The most distinctive residue of this site is a cysteine in a loop just before a helix, with a second cysteine three positions further on, inside the helix. Such a pair is the classic redox motif of thioredoxin-like proteins, and this target, a thioredoxin-like fold domain-containing protein from unclassified Chloroflexota, carries it. Around the first cysteine lie greasy loop residues; to one side a helix presents arginines, and to the other a glutamate and another arginine add charge. The binder is a nanobody, numbered straight along its chain. All structures and outcomes described here are computed; none has been measured.

Target sequence: MGGLTVGAVRATGGPFRVELFTHPVCQGCREATAALTRLARAGEIELVQWSLAVRSGRARAEETGVTSVPSVVVGAAMRELATRESLEAFLAELRSGALGA

Starting nanobody: QVQLQESGGGLVQAGGSLRLSCAASGRISGIVLMGWYRQAPGKERELVATIFSDGSTEYADSVRGRFTIARDNAKNTVYLQMNSLNPEDTAVYYCNAFLRQVGQRSLKIYWGQGTQVTVSS

A model of the two together, with the target as the first chain:
């Protein structure tokens, strides 16, 4: 039985479930969405997207304590992805498996 | 930095009216929405009304038909007209705004410090 699953393995044995918060007029949201969508298409994460343009997305942001977009929530962990640097840092956390625990 | 300044709170008898105002100031490049929340003693903060950049509005069921939210885009100011007030409307009312600062790629939620509304019987 070959190798480890790259980029998304954690203690539970499944890919991280990443909740991404965005808004249509958010300039930085496009880069975050593109990067996380690529990982989801590759099977490395499960991606759930919430838009603050609609009530359900705003309600989920309130429940999770999200106050800016783009932001992500993975279990209890929350990260603001306001800059390219913060996005890259989050992607590195996903690859290392260090989130949430 | 961005600041939200509320005004118009006070003491009013049941059946009366008040008009709250909230002005957003600072280096703002776009406002997605502005709104009002309220928090009564011992209760969780609850949404009251929201107005979006396209002019559409949302209201809590408990205030629909009695409260009206309106916006003056030139002044980055939102208003809450509160009619037919009753003692259960007593709360601290908080303004919020979801907006982008000039030069920023992200959108953030900002809050005012709140204004007290007290409705006596």
């Amino acid at each position: 039985m070959g190798g480890l699953t790259v980029g998304a393995v954690r203690a539970t044995g499944g890919p991280f479930r990443v909740e991404l918060f965005t808004h249509p007029v958010c300039q930085g949201c496009r880069e975050a969405t593109a990067a996380l969508t690529r990982l989801a298409r590759a099977g490395e994460i499960e991606l759930v997207q919430w838009s603050l343009a609609v009530r359900s997305g705003r309600a989920r942001a309130e429940e999770t304590g999200v106050t800016s977009v783009p932001s992500v929530v993975v279990g209890a962990a929350m990260r603001e992805l306001a800059t390219r640097e913060s996005l890259e840092a989050f992607l590195a956390e996903l690859r290392s498996g260090a989130l949430g625990a | 930095q961005v600041q939200l300044q509320e005004s118009g709170g006070g003491l009013v008898q049941a059946g009366g009216s008040l008009r709250l105002s909230c002005a957003a100031s600072g280096r703002i490049s776009g406002i997605v929405l502005m709104g009002w929340y309220r928090q009564a003693p011992g209760k969780e903060r609850e949404l009251v009304a929201t107005i979006f950049s396209d002019g559409s509005t949302e209201y809590a069921d408990s205030v629909r038909g009695r409260f009206t939210i309106a916006r003056d885009n030139a002044k980055n100011t939102v208003y809450l007209q509160m009619n037919s007030l009753n003692p259960e409307d007593t709360a601290v009312y908080y303004c919020n705004a979801f907006l982008r600062q000039v030069g920023q790629r992200s959108l953030k939620i900002y809050w005012g410090q709140g204004t007290q509304v007290t409705v006596s019987s």

In the starting model, the nanobody's third loop (CDR3) does most of the work. Binder L107 lies against target H23, C26 and V69 and pairs backbone to backbone with V69; binder I109 does the same with T67. Binder F98 covers H23, L52 and V69. Binder R105 forms a salt bridge with target E31 and backbone hydrogen bonds with Q27 and G28, though it also sits near the like-charged R84. Binder S106 rests on A82, and K108 on S68. From CDR2, E58 forms salt bridges with target R55 and R58, while F52 leans on R58. From CDR1, V32 touches H23.

The first step makes four CDR3 mutations, R100V + R105N + L107Q + I109T, and the verdict is predicted to be strongly destabilizing for binding. The incumbent stays. Before the change, R100 hydrogen-bonds to the backbone of target V25, and the other three hold the contacts just described. Afterwards the model settles on no trustworthy placement, so the new contacts cannot be read. A plausible factor is polarity: glutamine is a poor match for the greasy surface that L107 covers. The mutations arrive together, so none can be singled out.

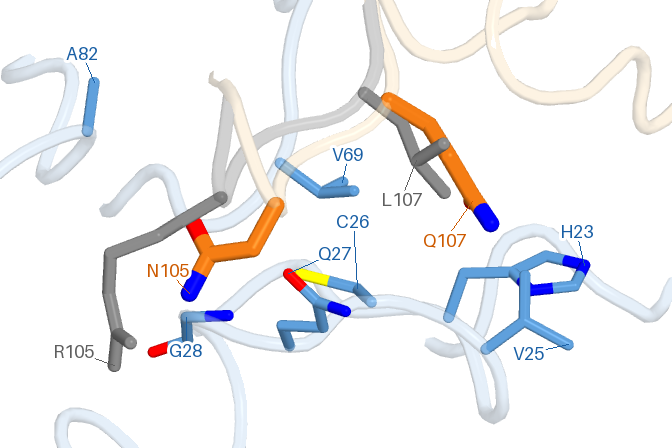
L107Q and R105N laid onto the earlier design's pose, with the old side chains in gray, the new ones in orange and target residues including C26, Q27, G28 and V69 in blue. Throughout, dashed lines are the polar contacts of just the one model drawn; the discussion ignores those that don't recur across predictions.

The next step pairs Q104I + S106F, also in CDR3, and it seems to diminish affinity greatly, by prediction. The incumbent stays. Q104 only grazes target Q27, and I104 finds no lasting partner. At the neighbouring position, phenylalanine still rests on A82, as serine did. These contacts do not explain so large a fall.

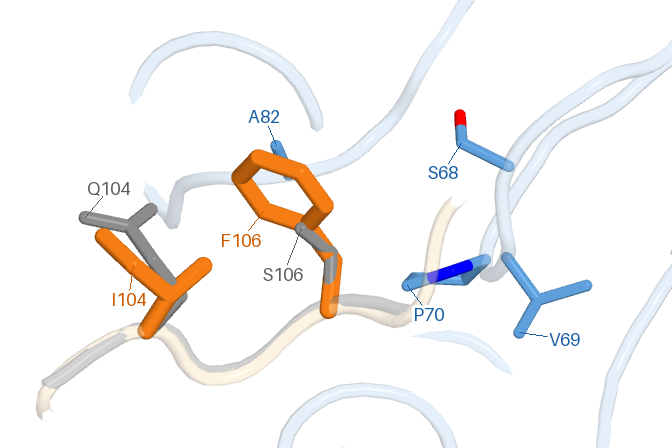
S106F and Q104I beside target S68, V69, P70 and A82.

Looking next at E58D + I109S, the predicted call is that the pair greatly reduces binding. The incumbent stays. E58 bridges target R55 and R58; aspartate keeps the negative charge on a shorter side chain. I109 lies on T67, where serine offers a smaller, more polar surface. The modelled pose is too uncertain to show what either newcomer does, but lost greasy contact at 109 may contribute.

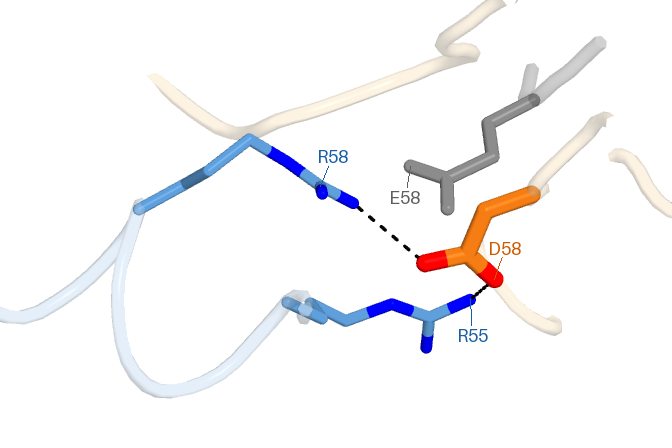
E58D facing target R55 and R58.

With F52Y + L107P in place, binding is predicted to be far weaker than for the incumbent, which stays. Tyrosine adds a hydroxyl to the CDR2 ring that leans on target R58. Proline replaces the leucine that covers H23, C26 and V69. No reliable pose emerges for either, though proline's smaller side chain may leave the greasy patch less well covered.

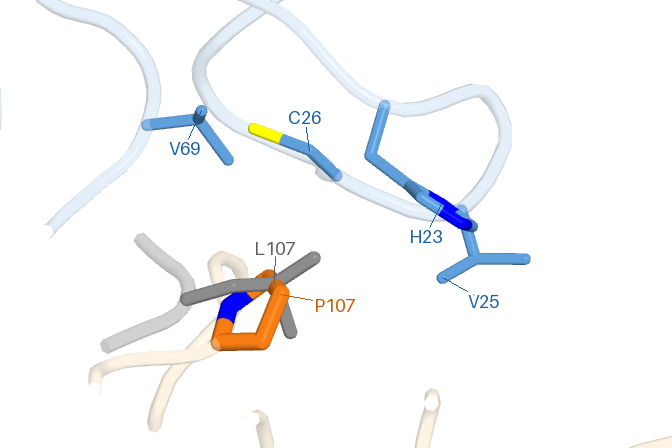
L107P laid onto the earlier design's pose, near target H23, V25, C26 and V69.

R105H is computed alone against the incumbent, and the predicted outcome is strongly negative for binding. The incumbent stays. Here the evidence is clean, because nothing else changes. Arginine's salt bridge with target E31 disappears, as do the backbone hydrogen bonds with Q27 and G28; histidine makes only slight contact with C26, Q27 and G28. The likely reason is that histidine is shorter and less reliably charged, so it answers E31 poorly.

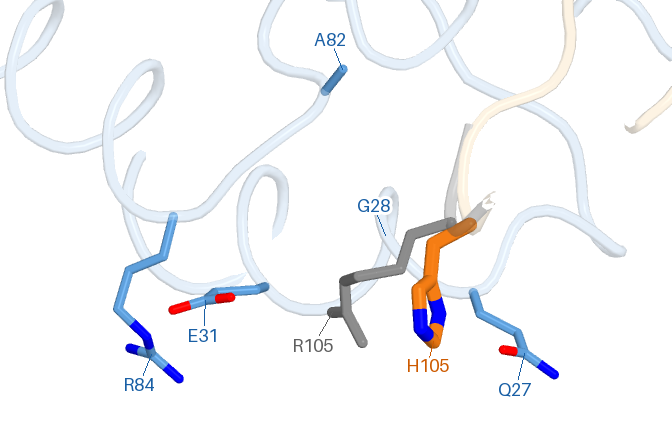
R105H among target Q27, G28, E31, A82 and R84.

For E58D + R100G + L107I + I109L, the predicted binding outlook is negative, with a plain loss rather than a large one. The incumbent stays. I107 and L109 preserve the listed contacts of their predecessors, including the backbone bonds with V69 and T67. The weakening shows elsewhere: D58 merely brushes target R55, and G100 has no side chain with which to reach V25. F98 also leaves H23 and V69 for T67, while binder L33 gains R58. Lost charge pairing at 58 is a reasonable suspect, but the group cannot be separated.

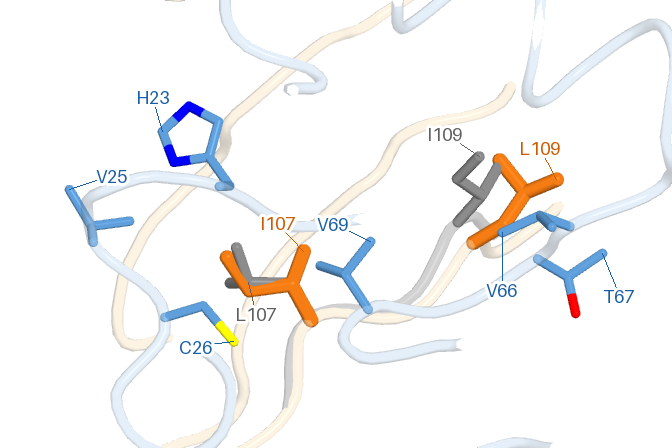
L107I and I109L near target H23, C26, T67 and V69.

F98W, a single mutation in CDR3, is predicted to be stabilizing for binding, a plain improvement, and W98 joins the incumbent. Phenylalanine touches target H23, L52 and V69. Tryptophan gives up H23 but keeps L52 and V69 and adds T67 and S68. Its larger aromatic surface probably lets it cover more of this stretch.

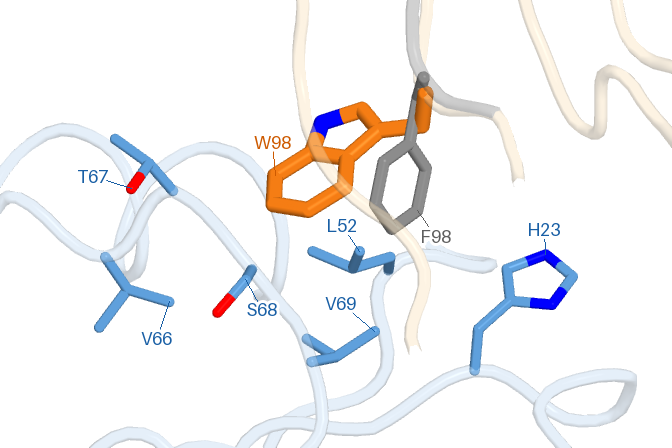
F98W against target L52, V66, T67, S68 and V69.

The following step, F52R + S106L + L107F + K108N, seems to diminish affinity greatly in the prediction, so the incumbent stays. It replaces F52 on target R58, S106 on A82, L107 on the cysteine patch and K108 on S68. No new placement is dependable enough to interpret. One likely difficulty is charge, since R52 would bring a positive group towards the positive R58. The other mutations may matter just as much.

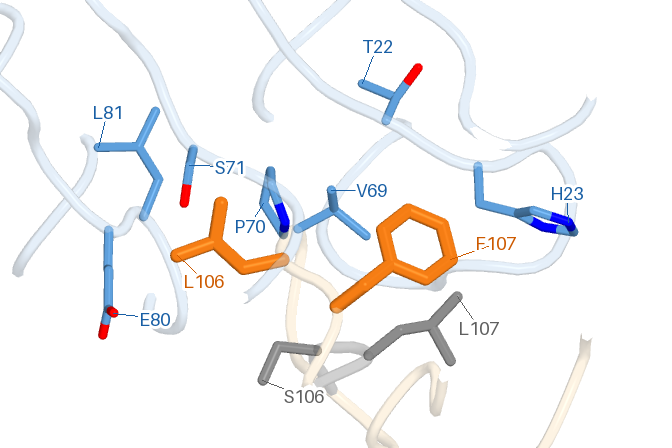
L107F and S106L laid onto the earlier design's pose, near target H23, V69, P70 and E80.

Turning to E58Q + L107W, the predicted call is again a large reduction in binding. The incumbent stays. Glutamine is similar in size to glutamate but neutral, so it cannot form salt bridges with target R55 and R58. Tryptophan puts a much larger ring where leucine lies against H23, C26 and V69. The pose is unresolved, and the lost charge is only one possible cause.

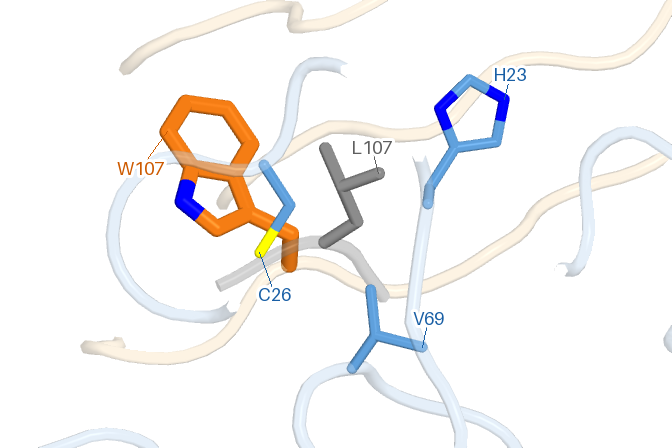
L107W near target H23, C26 and V69.

With F52G + L107R in place, predicted binding is far weaker than for the incumbent, which stays. Glycine removes the side chain that leans on target R58, and arginine brings charge to the patch formed by H23, C26 and V69. The model gives no firm arrangement for either. Placing a charge against that greasy surface is a likely penalty, though the two mutations are not separated.

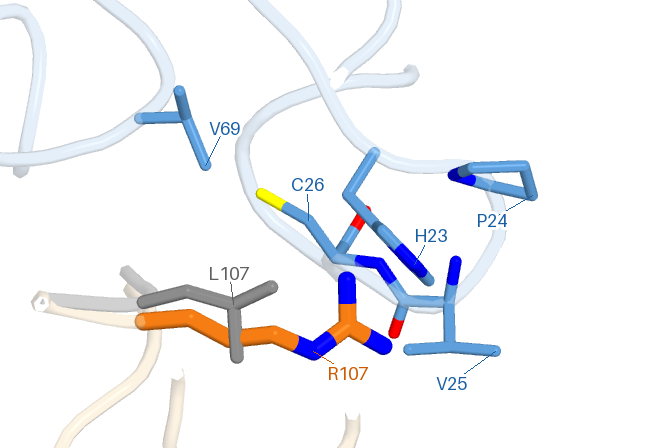
L107R laid onto the earlier design's pose, near target H23, V25, C26 and V69.

V32P + Q104S is computed next, and the predicted outcome is positive for binding, again a plain gain. Both mutations enter the incumbent. In CDR1, V32 touches target H23; P32 touches H23 and V25. Position 104 has no steady target contact before or after. Around them, F52 shifts from R58 to A53, Y37 leaves E62 and W98 leaves V69. The added nonpolar contact with V25 may help, but the pair is not tested apart.

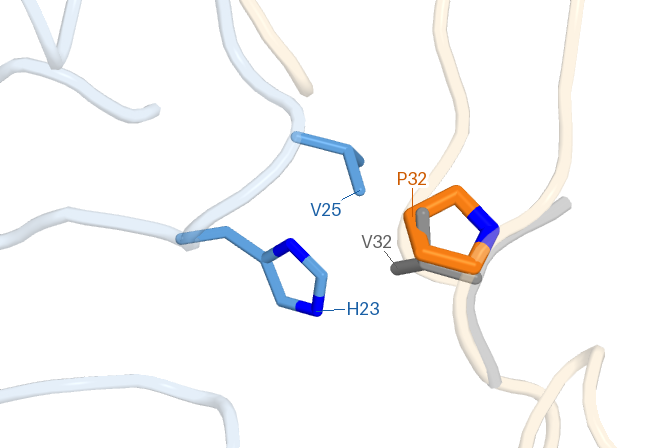
V32P beside target H23 and V25.

For L33R + I109V, the predicted outlook is strongly negative, and the incumbent stays. L33, in CDR1, lightly touches target H23, L52 and R58. R33 lies against R58, placing like charges close together, which is probably unfavorable. V109 keeps both the packing and the backbone bond at T67. Elsewhere, F52 moves from A53 back to R58, and L107 loses C26.

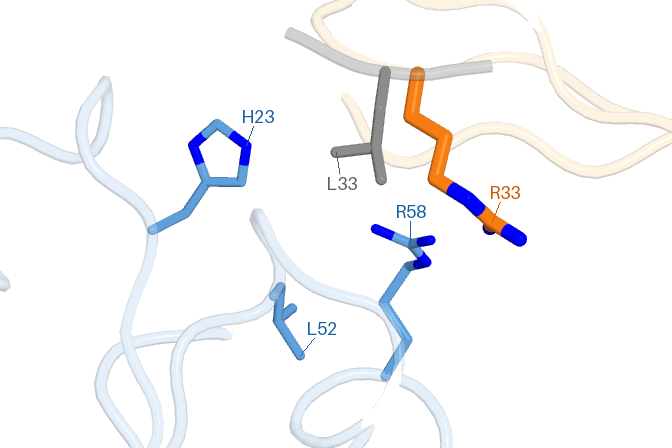
L33R near target H23, L52 and R58.

L107I, now tried alone, is predicted to be neutral for binding. The incumbent stays, with leucine at 107. Isoleucine keeps the contacts with target H23, C26 and V69 and the backbone bond with V69. L33 and F52 gain R58, and Y37 regains E62, without a clear predicted benefit. The two side chains are alike in size and greasiness, which fits the result.

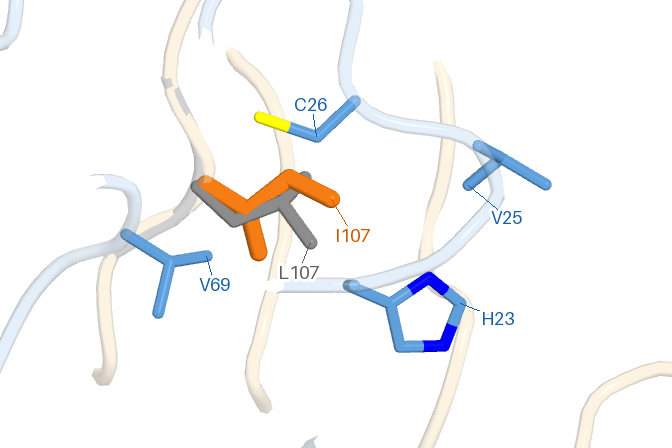
L107I against target H23, V25, C26 and V69.

The step L33I + F52L + Q101E + L107I seems to enhance affinity, by a plain margin in the prediction, and all four mutations enter the incumbent. I33 settles firmly on target L52 and R58, where leucine made only light contact. Binder L52 lightly touches A53 and R58, while E101, like Q101, has no steady partner. I107 again matches leucine's contacts. Nearby, E58 now also packs on R55, and W98 gains V66. Better greasy contact from I33 is a fair inference, but the gain belongs to the group.

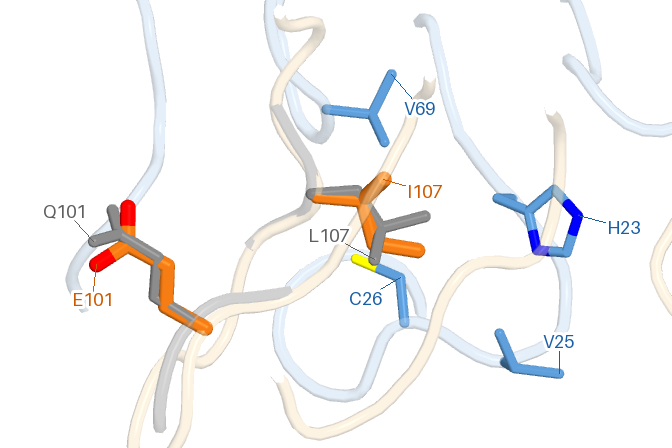
L107I and Q101E, with target H23, V25, C26 and V69.

On E58D + L99V + R100L + I109L, the predicted call is that the set does essentially nothing to binding. The incumbent stays. D58 bridges target R55, whereas E58 packs on R55 and bridges R58. V99 has no steady contact, like L99, and L100 grazes V25 much as R100 did. L109 keeps both interactions with T67. W98 loses V66 and K108 loses S68, while R105 gains packing on R84. Retained negative charge at 58 may help explain the tolerance.

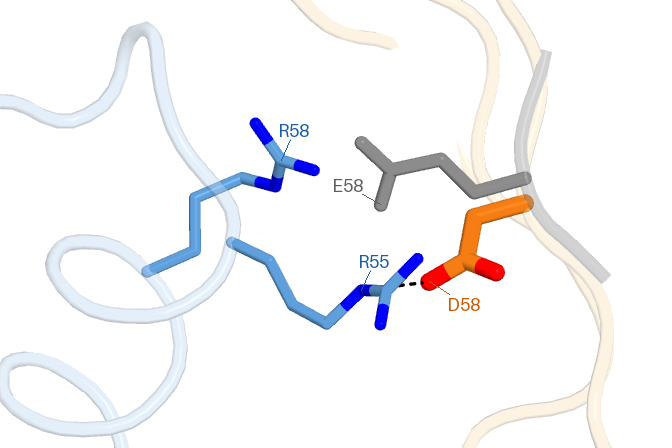
E58D with target R55 and R58.

With P32L + E58L + W98I + S106R in place, binding is predicted to be far weaker than for the incumbent, which stays. L32 touches target H23 and V25, and R106 gains a salt bridge with E80 while keeping A82. But L58 only packs on R55, without the bridge to R58, and I98 abandons V66, T67 and S68, keeping L52 and adding R58. R105 also exchanges its bridge to E31 for contact with Q27, including a hydrogen bond to its backbone. Losing the broad aromatic surface at 98 is a likely contributor, not an isolated cause.

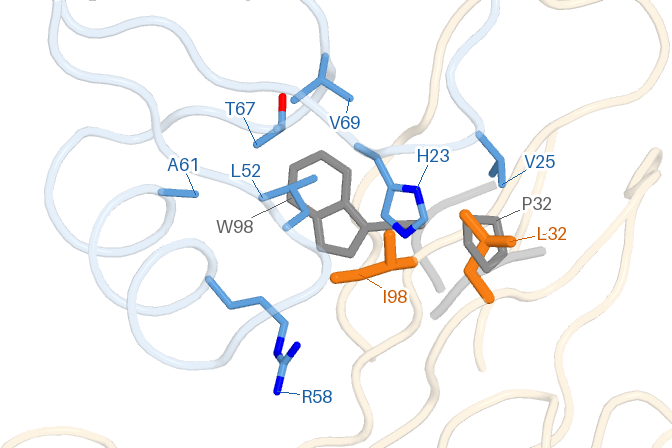
W98I and P32L near target H23, V25, L52, R58 and T67.

L52I + E58D + S106N + I107T is computed against the same incumbent, and the predicted outcome is strongly negative for binding. The incumbent stays. I52 matches binder L52's light contacts, and D58 bridges target R55 but not R58. N106 moves from A82 to S68. T107 keeps H23, V69 and the backbone bond with V69, and its side chain hydrogen-bonds to the backbone of V25, but it loses C26. Threonine's smaller, more polar side chain may cover the greasy patch less well. P32 also loses H23, and W98 loses V66.

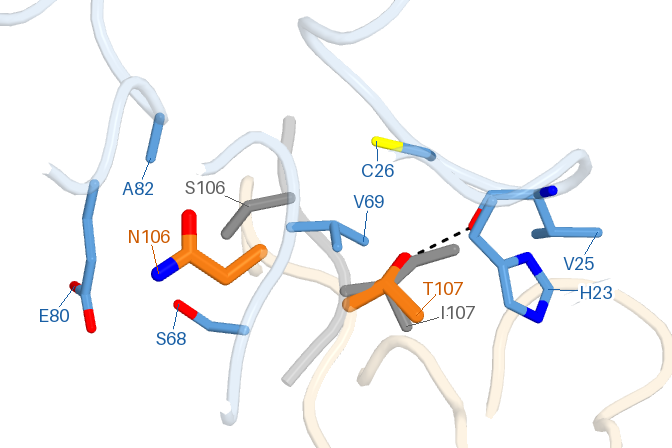
I107T and S106N near target V25, C26, S68, V69 and A82.

The best design overall is therefore the one carrying V32P, L33I, F52L, F98W, Q101E, Q104S and L107I, predicted to bind far more strongly than the starting nanobody.

Final nanobody: QVQLQESGGGLVQAGGSLRLSCAASGRISGIPIMGWYRQAPGKERELVATILSDGSTEYADSVRGRFTIARDNAKNTVYLQMNSLNPEDTAVYYCNAWLREVGSRSIKIYWGQGTQVTVSS

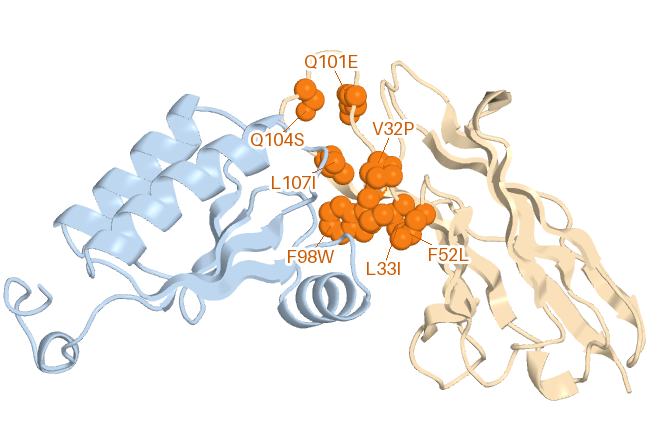
The whole final complex, with the target in pale blue, the binder in pale orange and the side chains that differ from the start as orange spheres.

What the predictions favor is a greasy, partly aromatic CDR3 flanked by well-placed charges. Position 98 calls for a large aromatic side chain: tryptophan improves on phenylalanine when tested alone, and isoleucine appears only in a losing group. Position 107 wants a medium-sized greasy residue over target H23, C26 and V69. Leucine and isoleucine are nearly interchangeable there, while polar, charged, proline and bulky aromatic replacements all fall in losing groups. Position 105 favors arginine, which answers E31 despite the nearby R84; histidine alone is costly.

Position 58 favors a negative charge facing R55 and R58. Glutamate is the safer choice, since aspartate's results vary with its companions, and neutral replacements occur only in losing groups. At 109, isoleucine sits well on T67; leucine can be tolerated, whereas serine and threonine accompany large losses, as does valine despite keeping its contacts. Serine at 106 is best left alone, because every replacement tried there accompanies a large loss, though never by itself.

In CDR1, proline at 32 and isoleucine at 33 belong to improving groups, and arginine at 33 risks repulsion from R58. Leucine at 52 also arrives in an improving group, but its light contacts make its own share uncertain. Positions 101 and 104 touch little in the final model, so the contacts offer no firm rule for them. Above all, the predictions advise against putting positive charge near R58 or giving up greasy cover around C26.